# Reading a minibinder interface with a DUF465 protein

## The target and its site

The target is a bacterial DUF465 domain-containing protein, and the sequence used here may be just one domain of it. Its binding site is mostly helical, takes in the N-terminus, and mixes hydrophobic and charged side chains.

Target sequence: MLHEYRDVIAKLKVEDKYFEKMFEKHNALDEEIAQLEKNMADQFEIEKMKKEKLKLKDQVYSHIMTYKKENNL

The binder is a helical minibinder of 91 residues.

Starting sequence: SKPKEELKEFLDDLDEFIDDLDPFEIDMFADILVDNRDEIEAFIKSYEGYNDDIEEKINIYFDKLDNSKSSKEKRKYLRILQKLLREVLSN

The two are predicted to dock like this:
Amino acid sequence: MLHEYRDVIAKLKVEDKYFEKMFEKHNALDEEIAQLEKNMADQFEIEKMKKEKLKLKDQVYSHIMTYKKENNL
Amino acid sequence: SKPKEELKEFLDDLDEFIDDLDPFEIDMFADILVDNRDEIEAFIKSYEGYNDDIEEKINIYFDKLDNSKSSKEKRKYLRILQKLLREVLSN
């Protein structure tokens, strides 16, 4: 079950440079948000970054689901 | 039963790579588990040897996972839920 998701992610990261950049940006934002919250940074800036992260999550997830559907996974 | 087999497969996969999952993967796998919460809790209540204490802890940590704000918190709660759910499956 979860192996299939990881296999699809690995394949898309190689085959689709745009997917790879979105995936990497999502993970970088997650780390940056954690750092900013730990340092009690501006909450307006943090919320703006969380919205961008959520948008990237939706885009990445959509690419994964489309790939699975097109390959009968 | 089929729900038991699916849950066991999920927990086995999580065991294999939970420490290597990145923030996106942690968030996605947490969502999968939370999305199936009602089926999992109903399944646990059907067990002959089910334990009210373990069920209550599972309920608490599902709430914590669903409300967690960071991949670090989600990884922690996933590990705890994995242990609790596997204990239930082991009778």
């Amino acid at each position: 079950m979860l192996h299939e998701y990881r296999d699809v992610i690995a394949k898309l990261k190689v085959e689709d440079k745009y997917f790879e950049k979105m995936f990497e940006k999502h993970n970088a934002l997650d780390e940056e948000i954690a750092q900013l919250e730990k340092n009690m940074a501006d909450q307006f800036e943090i919320e703006k970054m969380k919205k961008e992260k959520l948008k990237l999550k939706d885009q990445v997830y959509s690419h994964i689901m489309t790939y699975k559907k097109e390959n009968n996974l | 039963s089929k729900p038991k087999e699916e849950l066991k497969e999920f927990l086995d996969d999580l065991d294999e790579f939970i420490d290597d999952l990145d923030p996106f993967e942690i968030d996605m796998f947490a969502d999968i588990l939370v999305d199936n919460r009602d089926e999992i809790e109903a399944f646990i209540k059907s067990y002959e040897g089910y334990n009210d204490d373990i069920e209550e802890k599972i309920n608490i940590y599902f709430d914590k996972l669903d409300n967690s704000k960071s991949s670090k918190e989600k990884r922690k709660y996933l590990r705890i839920l994995q242990k609790l759910l596997r204990e239930v499956l082991s009778n």

In the starting model, binder helix 1 lies against target Met1, Leu2 and His3. Helix 2 meets a broader target surface that includes Tyr5, Arg6, Phe23, Lys57 and Tyr61, while helix 4 reaches target Asp30.

Every structure and binding outcome here is a computed prediction, with no affinity measurement behind it. Each trial makes substitutions in the binder and is compared with the baseline, the best design up to that point.

## Helix 1 and the flanking loops

Trial 1 makes Asp13→Glu/Glu16→Ala/Asp22→Phe/Glu25→Gln, and predicted affinity is sharply reduced. In the baseline, Asp13 hydrogen-bonds to the backbone of target Met1 and Leu2, Glu16 hydrogen-bonds to target His3, Asp22 lies against target Phe23 and Asn27, and Glu25 forms a salt bridge with target Arg6. The variant cannot be placed reliably. Disturbing these polar links together may be responsible, but no single cause can be separated out.

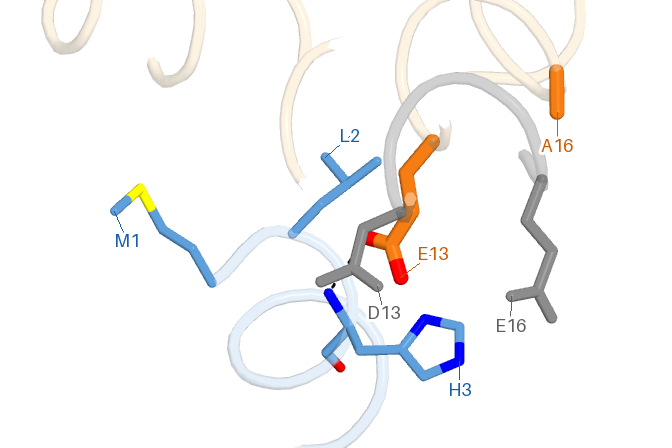
Asp13→Glu and Glu16→Ala beside target Met1, Leu2 and His3, with old side chains gray, new ones orange and target residues blue. Each close-up shows one of several predicted models, with close polar atoms joined by dashes; the text follows the consensus of the predictions, so the two can differ.

In trial 2, Lys69→Asp leaves the modelled hold on the target tighter. This loop lysine has no lasting contact, whereas aspartate forms a salt bridge with target Lys50 and a backbone hydrogen bond with target Lys53. A negative charge plausibly suits this lysine-rich stretch, even though binder Lys74 now approaches the like charge of target Lys57. The variant becomes the baseline.

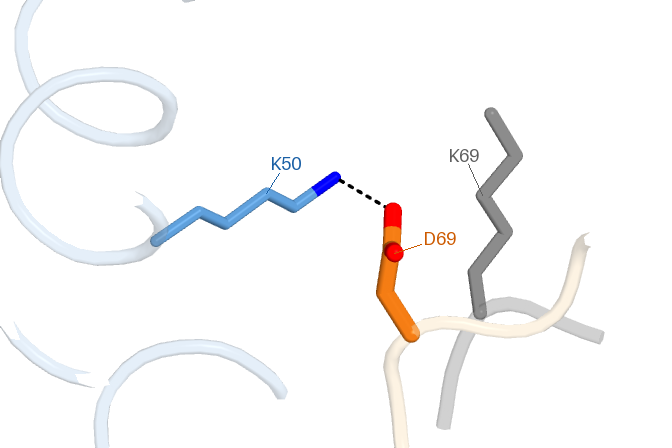
Lys69→Asp with target Lys50.

With Asp20→Pro in trial 3, the complex is predicted to weaken greatly. Asp20, at the end of helix 1, only grazes target Arg6. Proline loses that contact, and binder Asp13 loses its hydrogen bond to target Met1. Since proline lacks a backbone NH and restricts the chain, local distortion is a likely explanation.

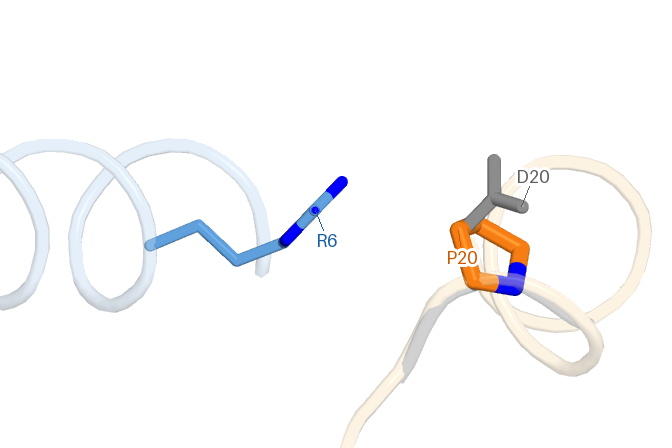
Asp20→Pro with target Arg6.

Trial 4, Phe10→Gly/Glu16→Tyr/Glu25→Arg/Lys72→Phe, is computed to be very unfavorable for binding. Gly10 gives up the packing on target Leu2, and Tyr16 the hydrogen bond to target His3. Arg25 rests on target Ile9 instead of pairing with Arg6, while position 72 stays out of contact. The binder shifts, and its Glu9 and Asp13 lose their hydrogen bonds to the target's N-terminal backbone. Any of these losses could contribute.

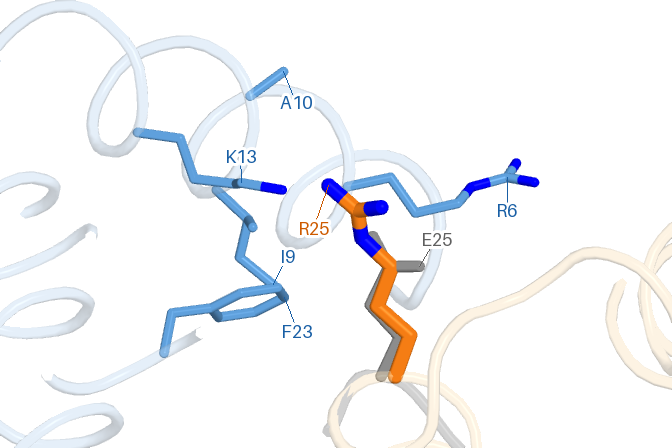
Glu25→Arg with target Arg6, Ile9, Ala10, Lys13 and Phe23.

When trial 5 applies Glu6→His/Glu16→Gln, predicted binding stays about the same. His6 lies more closely on target Met1 than glutamate does, although binder Asp13 loses its bond to that residue. Gln16 preserves the hydrogen bond to target His3, suggesting that this link does not need a charge. The baseline is retained.

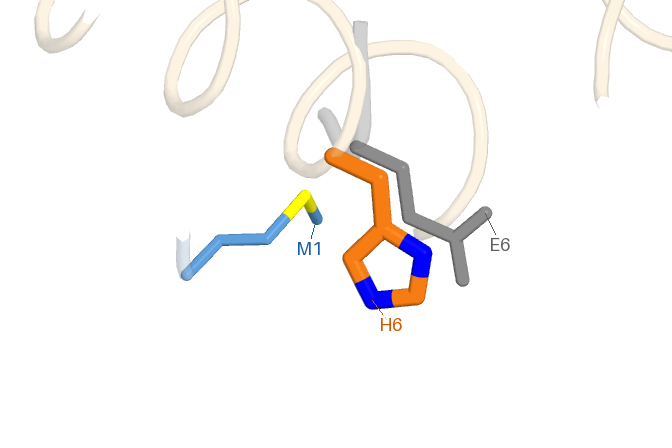
Glu6→His with target Met1.

## Helix 2 and the target's hydrophobic surface

In trial 6, modelled affinity after Glu6→Lys/Phe24→His/Glu25→Lys/Ile32→His falls steeply, and no dependable binding arrangement emerges. In the baseline, Phe24 nestles among target Ile9, Phe23, His26, Val60, Tyr61, Ile64 and Lys57, and Ile32 rests on target Tyr5. Histidine makes both positions more polar. Lys25 also puts a positive charge where target Arg6 had an acidic partner, so there are several plausible causes.

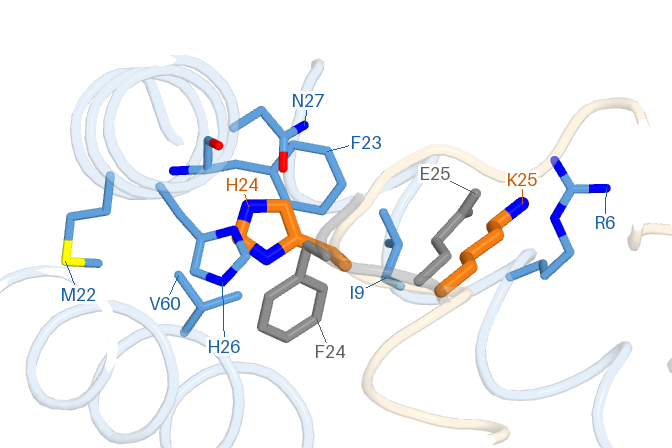
Phe24→His and Glu25→Lys, laid onto the earlier design's pose, with target residues including Arg6, Ile9, Phe23 and His26.

Trial 7 makes Phe29→Gln, which loosens the predicted hold. The helix 2 phenylalanine covers target Leu2 and Arg6, but glutamine keeps only Leu2. Binder Phe10 also slips off Leu2, and Asp13 loses its bond to target Met1. The broad ring may both supply contact surface and help to seat the target's N-terminus against helix 1.

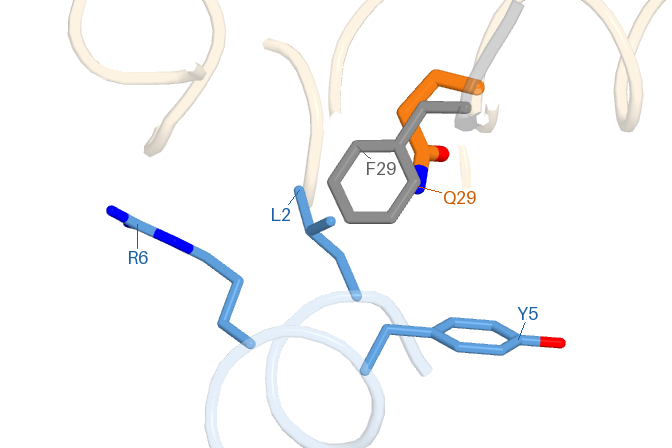
Phe29→Gln with target Leu2, Tyr5 and Arg6.

Under Leu14→Phe/Asp20→Gln/Phe24→Leu/Met28→Lys in trial 8, the modelled complex weakens drastically and has no trustworthy pose. Leu14 and Asp20 make only marginal contacts in the baseline. Leu24, however, offers less surface to the pocket than phenylalanine, and Lys28 brings a charge where methionine lies on target Tyr5 and Tyr61. These two are reasonable suspects, though neither is isolated.

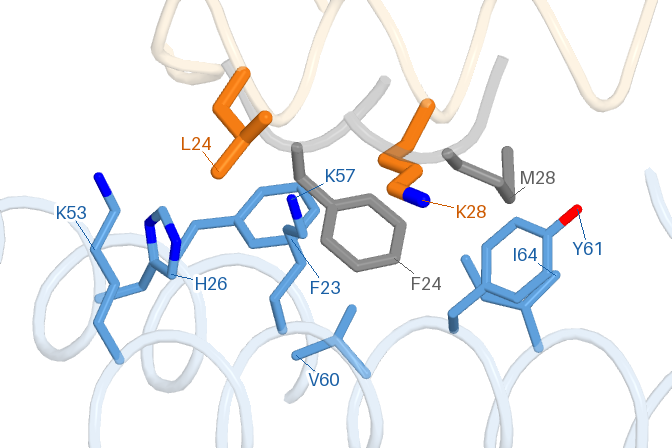
Phe24→Leu and Met28→Lys with target residues including Phe23, His26, Val60, Tyr61 and Ile64.

For trial 9, Phe29→Leu/Ser71→Thr, the predicted effect on binding is unfavorable. Leu29 leaves target Arg6 and only brushes Leu2, which binder Phe10 again releases. Thr71 keeps the side-chain hydrogen bond to target Asp30 but loses the backbone one. The resemblance to trial 7 suggests that hydrophobicity alone is insufficient at position 29, although the threonine may share the blame.

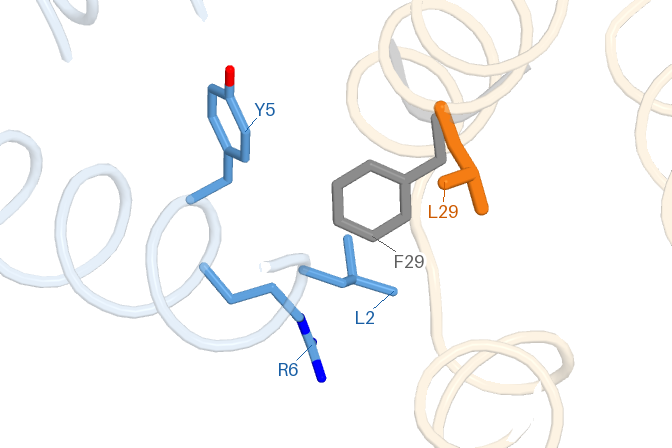
Phe29→Leu with target Leu2, Tyr5 and Arg6.

With Phe24→Asp in trial 10, binding is expected to weaken severely. The model no longer settles on a credible complex. Aspartate is too short to fill the ring's place among target Ile9, Phe23, Val60 and Ile64, and burying its charge would be costly. Because this substitution stands alone, it is the clearest evidence that Phe24 anchors the interface.

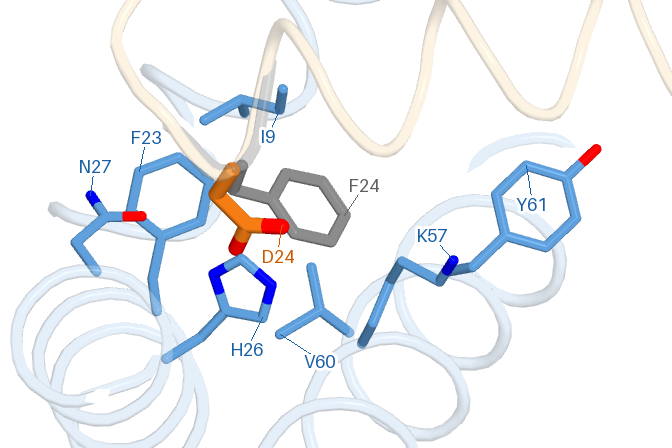
Phe24→Asp with target Ile9, Phe23, His26, Asn27, Lys57, Val60 and Tyr61.

In trial 11, computed affinity after Met28→Phe is reduced. The ring keeps methionine's contacts with target Tyr5 and Tyr61 and adds target Met65, while binder Asp27 gains a hydrogen bond to target His26. These contacts do not explain the decline. Perhaps a flexible chain fits between the tyrosines more comfortably than a rigid ring.

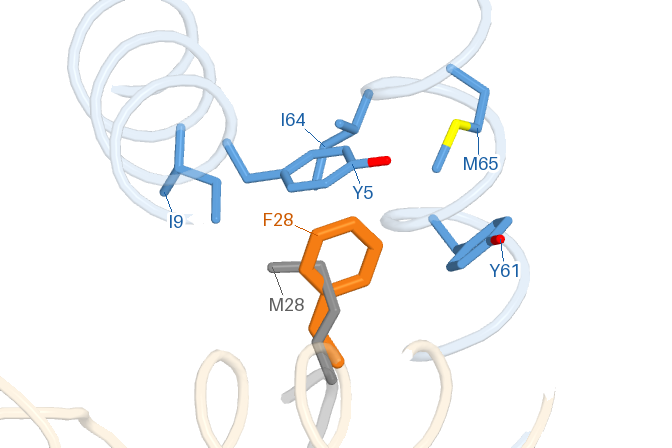
Met28→Phe with target Tyr5, Ile9, Tyr61, Ile64 and Met65.

## The N-terminal patch and the wider binder surface

Trial 12, Glu6→Ile/Phe17→Met, tightens the modelled grip on the target. Ile6 skims target Met1 just as glutamate does, and Met17 covers the same target Leu2, His3 and Arg6 as phenylalanine. The difference appears nearby, where binder Leu14 now packs against Leu2. A more pliable residue at 17 may let helix 1 settle closer, but the credit belongs to the pair. Both substitutions enter the baseline.

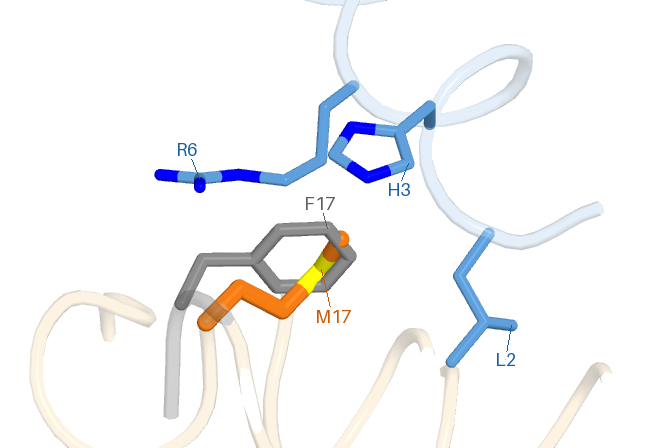
Phe17→Met with target Leu2, His3 and Arg6.

With binder Lys57→Gln in trial 13, the complex is predicted to remain about as stable as before. This helix 3 position, distinct from the target's own Lys57, makes no persistent contact with either side chain. Its apparent indifference fits a location away from the interface, and the substitution is not kept.

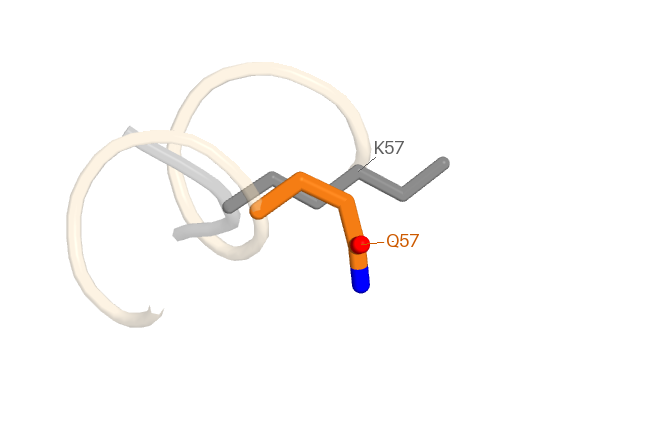
Binder Lys57→Gln, with no target residue near enough to be drawn.

Trial 14 combines Asp22→Leu/Pro23→Val/Asp27→Glu/Phe29→Ile, with an unfavorable predicted effect. Leu22 and Val23 keep their predecessors' contacts. The longer Glu27 exchanges a salt bridge with target Lys57 for one with Lys53 and approaches the like charge of target Asp30. Ile29 retains target Leu2 but loses Tyr5 and Arg6, echoing the earlier replacements of this ring. Binder Leu21 also comes off Arg6, so the cost may be spread over several places.

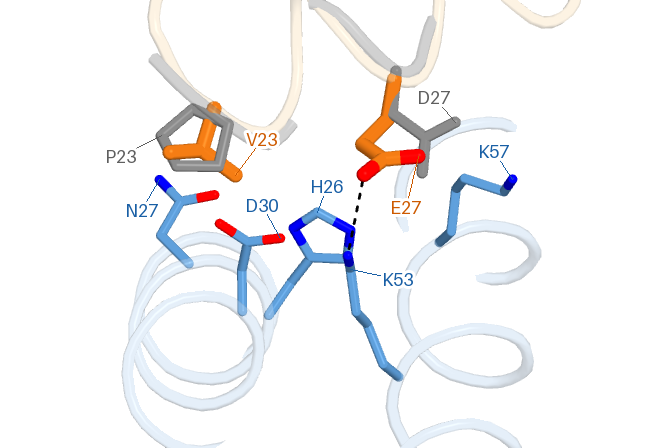
Asp27→Glu and Pro23→Val with target His26, Asn27, Asp30, Lys53 and Lys57.

When trial 15 applies Asp20→Gln, modelled binding persists essentially unchanged, and the baseline stands. Both side chains make only glancing contact with target Arg6. The acidic group therefore seems dispensable, which supports reading the proline result in trial 3 as a backbone effect.

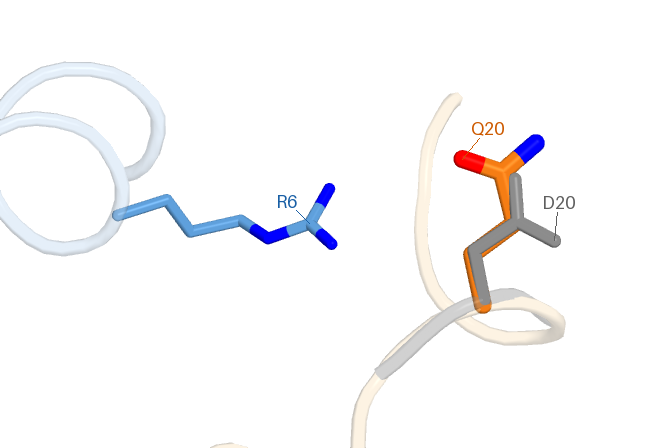
Asp20→Gln with target Arg6.

In trial 16, predicted affinity after Phe10→Leu is lower. Leucine still lies on target Met1 and Leu2, and binder Ile32 gains contact with Leu2. However, binder Glu9 loses its packing on Met1, Asp13 its hydrogen bond to Met1, and Phe29 its contact with target Tyr5. The larger ring may hold the target's N-terminus where these neighbors can engage it.

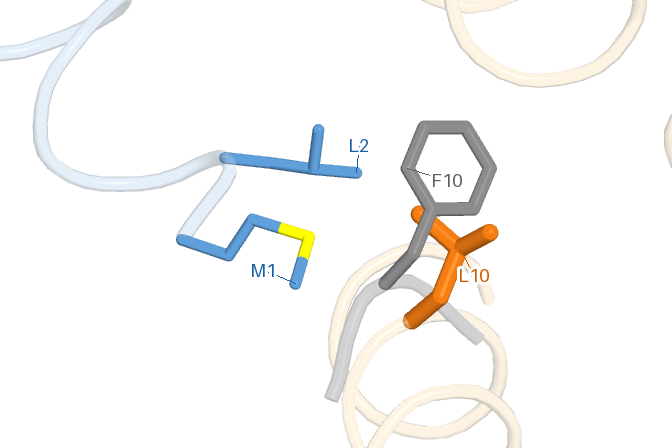
Phe10→Leu with target Met1 and Leu2.

Trial 17, Leu14→Ser/Pro23→Ala/Met28→Arg/Ile32→Val, leaves the computed hold much looser. Ser14 abandons target Leu2, Arg28 keeps target Tyr5 but loses Tyr61, and Val32 loses Tyr5. Ala23 retains proline's contacts with target Asn27 and Asp30. Binder Phe10 also parts from target Met1 and Leu2, despite new contacts by binder Glu9. The general loss of hydrophobic packing is the likely cost.

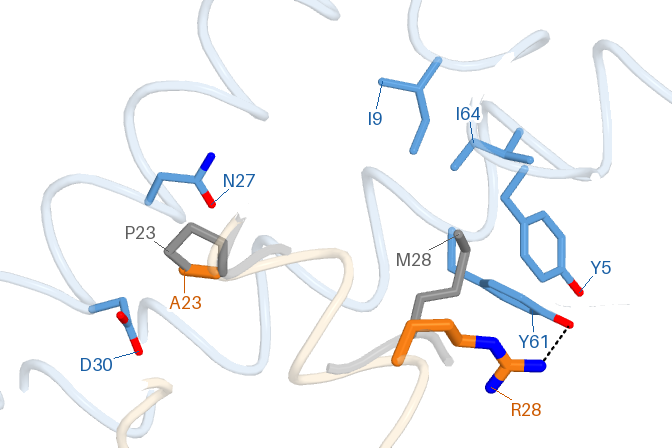
Pro23→Ala and Met28→Arg with target Tyr5, Ile9, Asn27, Asp30, Tyr61 and Ile64.

With Lys4→Glu/Asp22→Lys/Ser71→Ala/Ser90→Asn in trial 18, the complex is predicted to strengthen. Positions 4 and 90 remain clear of the target, and Lys22 lies on target Phe23 as aspartate does. Ala71 gives up the side-chain hydrogen bond to target Asp30 but keeps the backbone one. Binder Glu25 moves its packing from target Arg6 to Ile9 and Phe23 while retaining its salt bridge, and Asp13 gains packing on target His3. This subtle reseating may help, though the contacts single out no substitution. All four are carried forward.

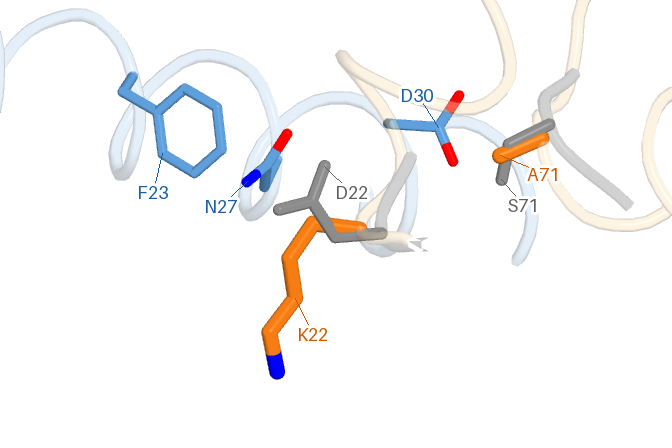
Asp22→Lys and Ser71→Ala with target Phe23, Asn27 and Asp30.

Trial 19, Glu9→Leu/Phe24→Tyr/Glu25→Gln/Ser70→Thr, is predicted to be strongly unfavorable and yields no reliable placement. Leucine cannot make Glu9's side-chain hydrogen bond to target Met1, and glutamine cannot form the salt bridge with target Arg6. Tyr24 adds a hydroxyl to the ring that occupies a largely nonpolar pocket, whereas Ser70 only skirts the target. The individual effects remain unresolved.

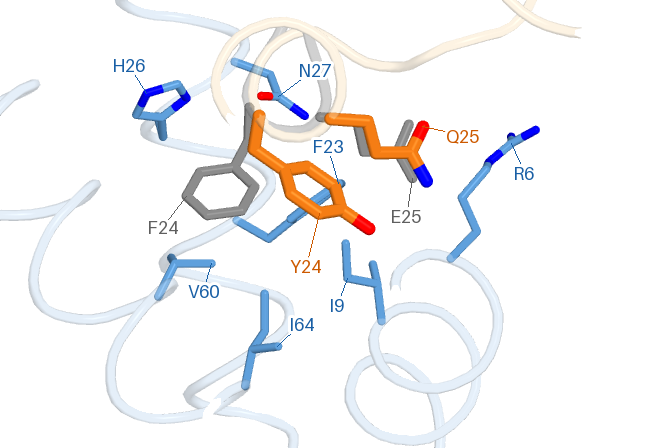
Phe24→Tyr and Glu25→Gln, laid onto the earlier design's pose, with target residues including Arg6, Ile9, Phe23, Val60 and Ile64.

## The interface as a whole

The best design comes from trial 18 and carries Lys4→Glu/Glu6→Ile/Phe17→Met/Asp22→Lys/Lys69→Asp/Ser71→Ala/Ser90→Asn. It is predicted to bind far better than the starting design, with a confidently modelled interface.

Final sequence: SKPEEILKEFLDDLDEMIDDLKPFEIDMFADILVDNRDEIEAFIKSYEGYNDDIEEKINIYFDKLDNSDSAKEKRKYLRILQKLLREVLNN

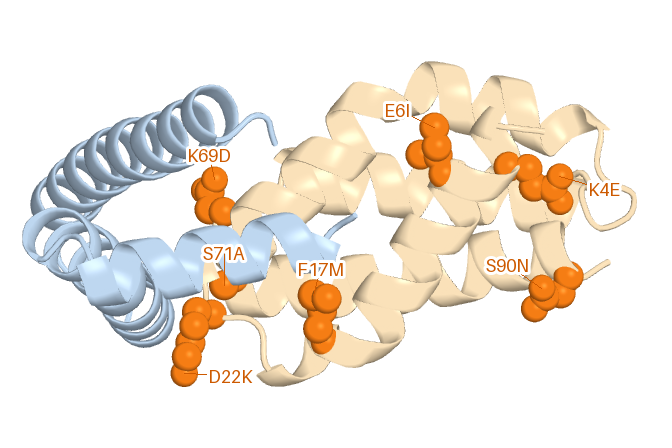
The whole final complex, with the target pale blue, the binder pale orange and side chains that differ from the start shown as orange spheres.

The predictions favor a hydrophobic center built on binder Phe24, in the pocket lined by target Ile9, Phe23, Val60, Tyr61 and Ile64. Beside it, they prefer a flexible, nonpolar Met28 against target Tyr5 and Tyr61. Around the target's N-terminus they favor phenylalanine at binder positions 10 and 29, supported by Leu14, Met17 and Ile32, although those three are tested only in combinations.

Around this center, the favored designs supply acidic partners for the target's basic residues: Glu25 for Arg6, Asp27 and Asp31 for Lys57, and Asp69 for Lys50. Only Asp69 is tested alone, and Asp31 is never varied. Binder Glu9 and Asp13 hydrogen-bond to the target's N-terminal backbone, while position 16 appears to accept an acid or an amide opposite target His3.

The predictions argue against aspartate at 24, proline at 20, a phenylalanine ring at 28 and smaller side chains at 10 or 29. Less directly, they discourage any other replacement tried at 24, positive charge at 25 or 28, and loss of the acid at 25. They favor keeping the hydrophobic center intact while matching charges at its rim.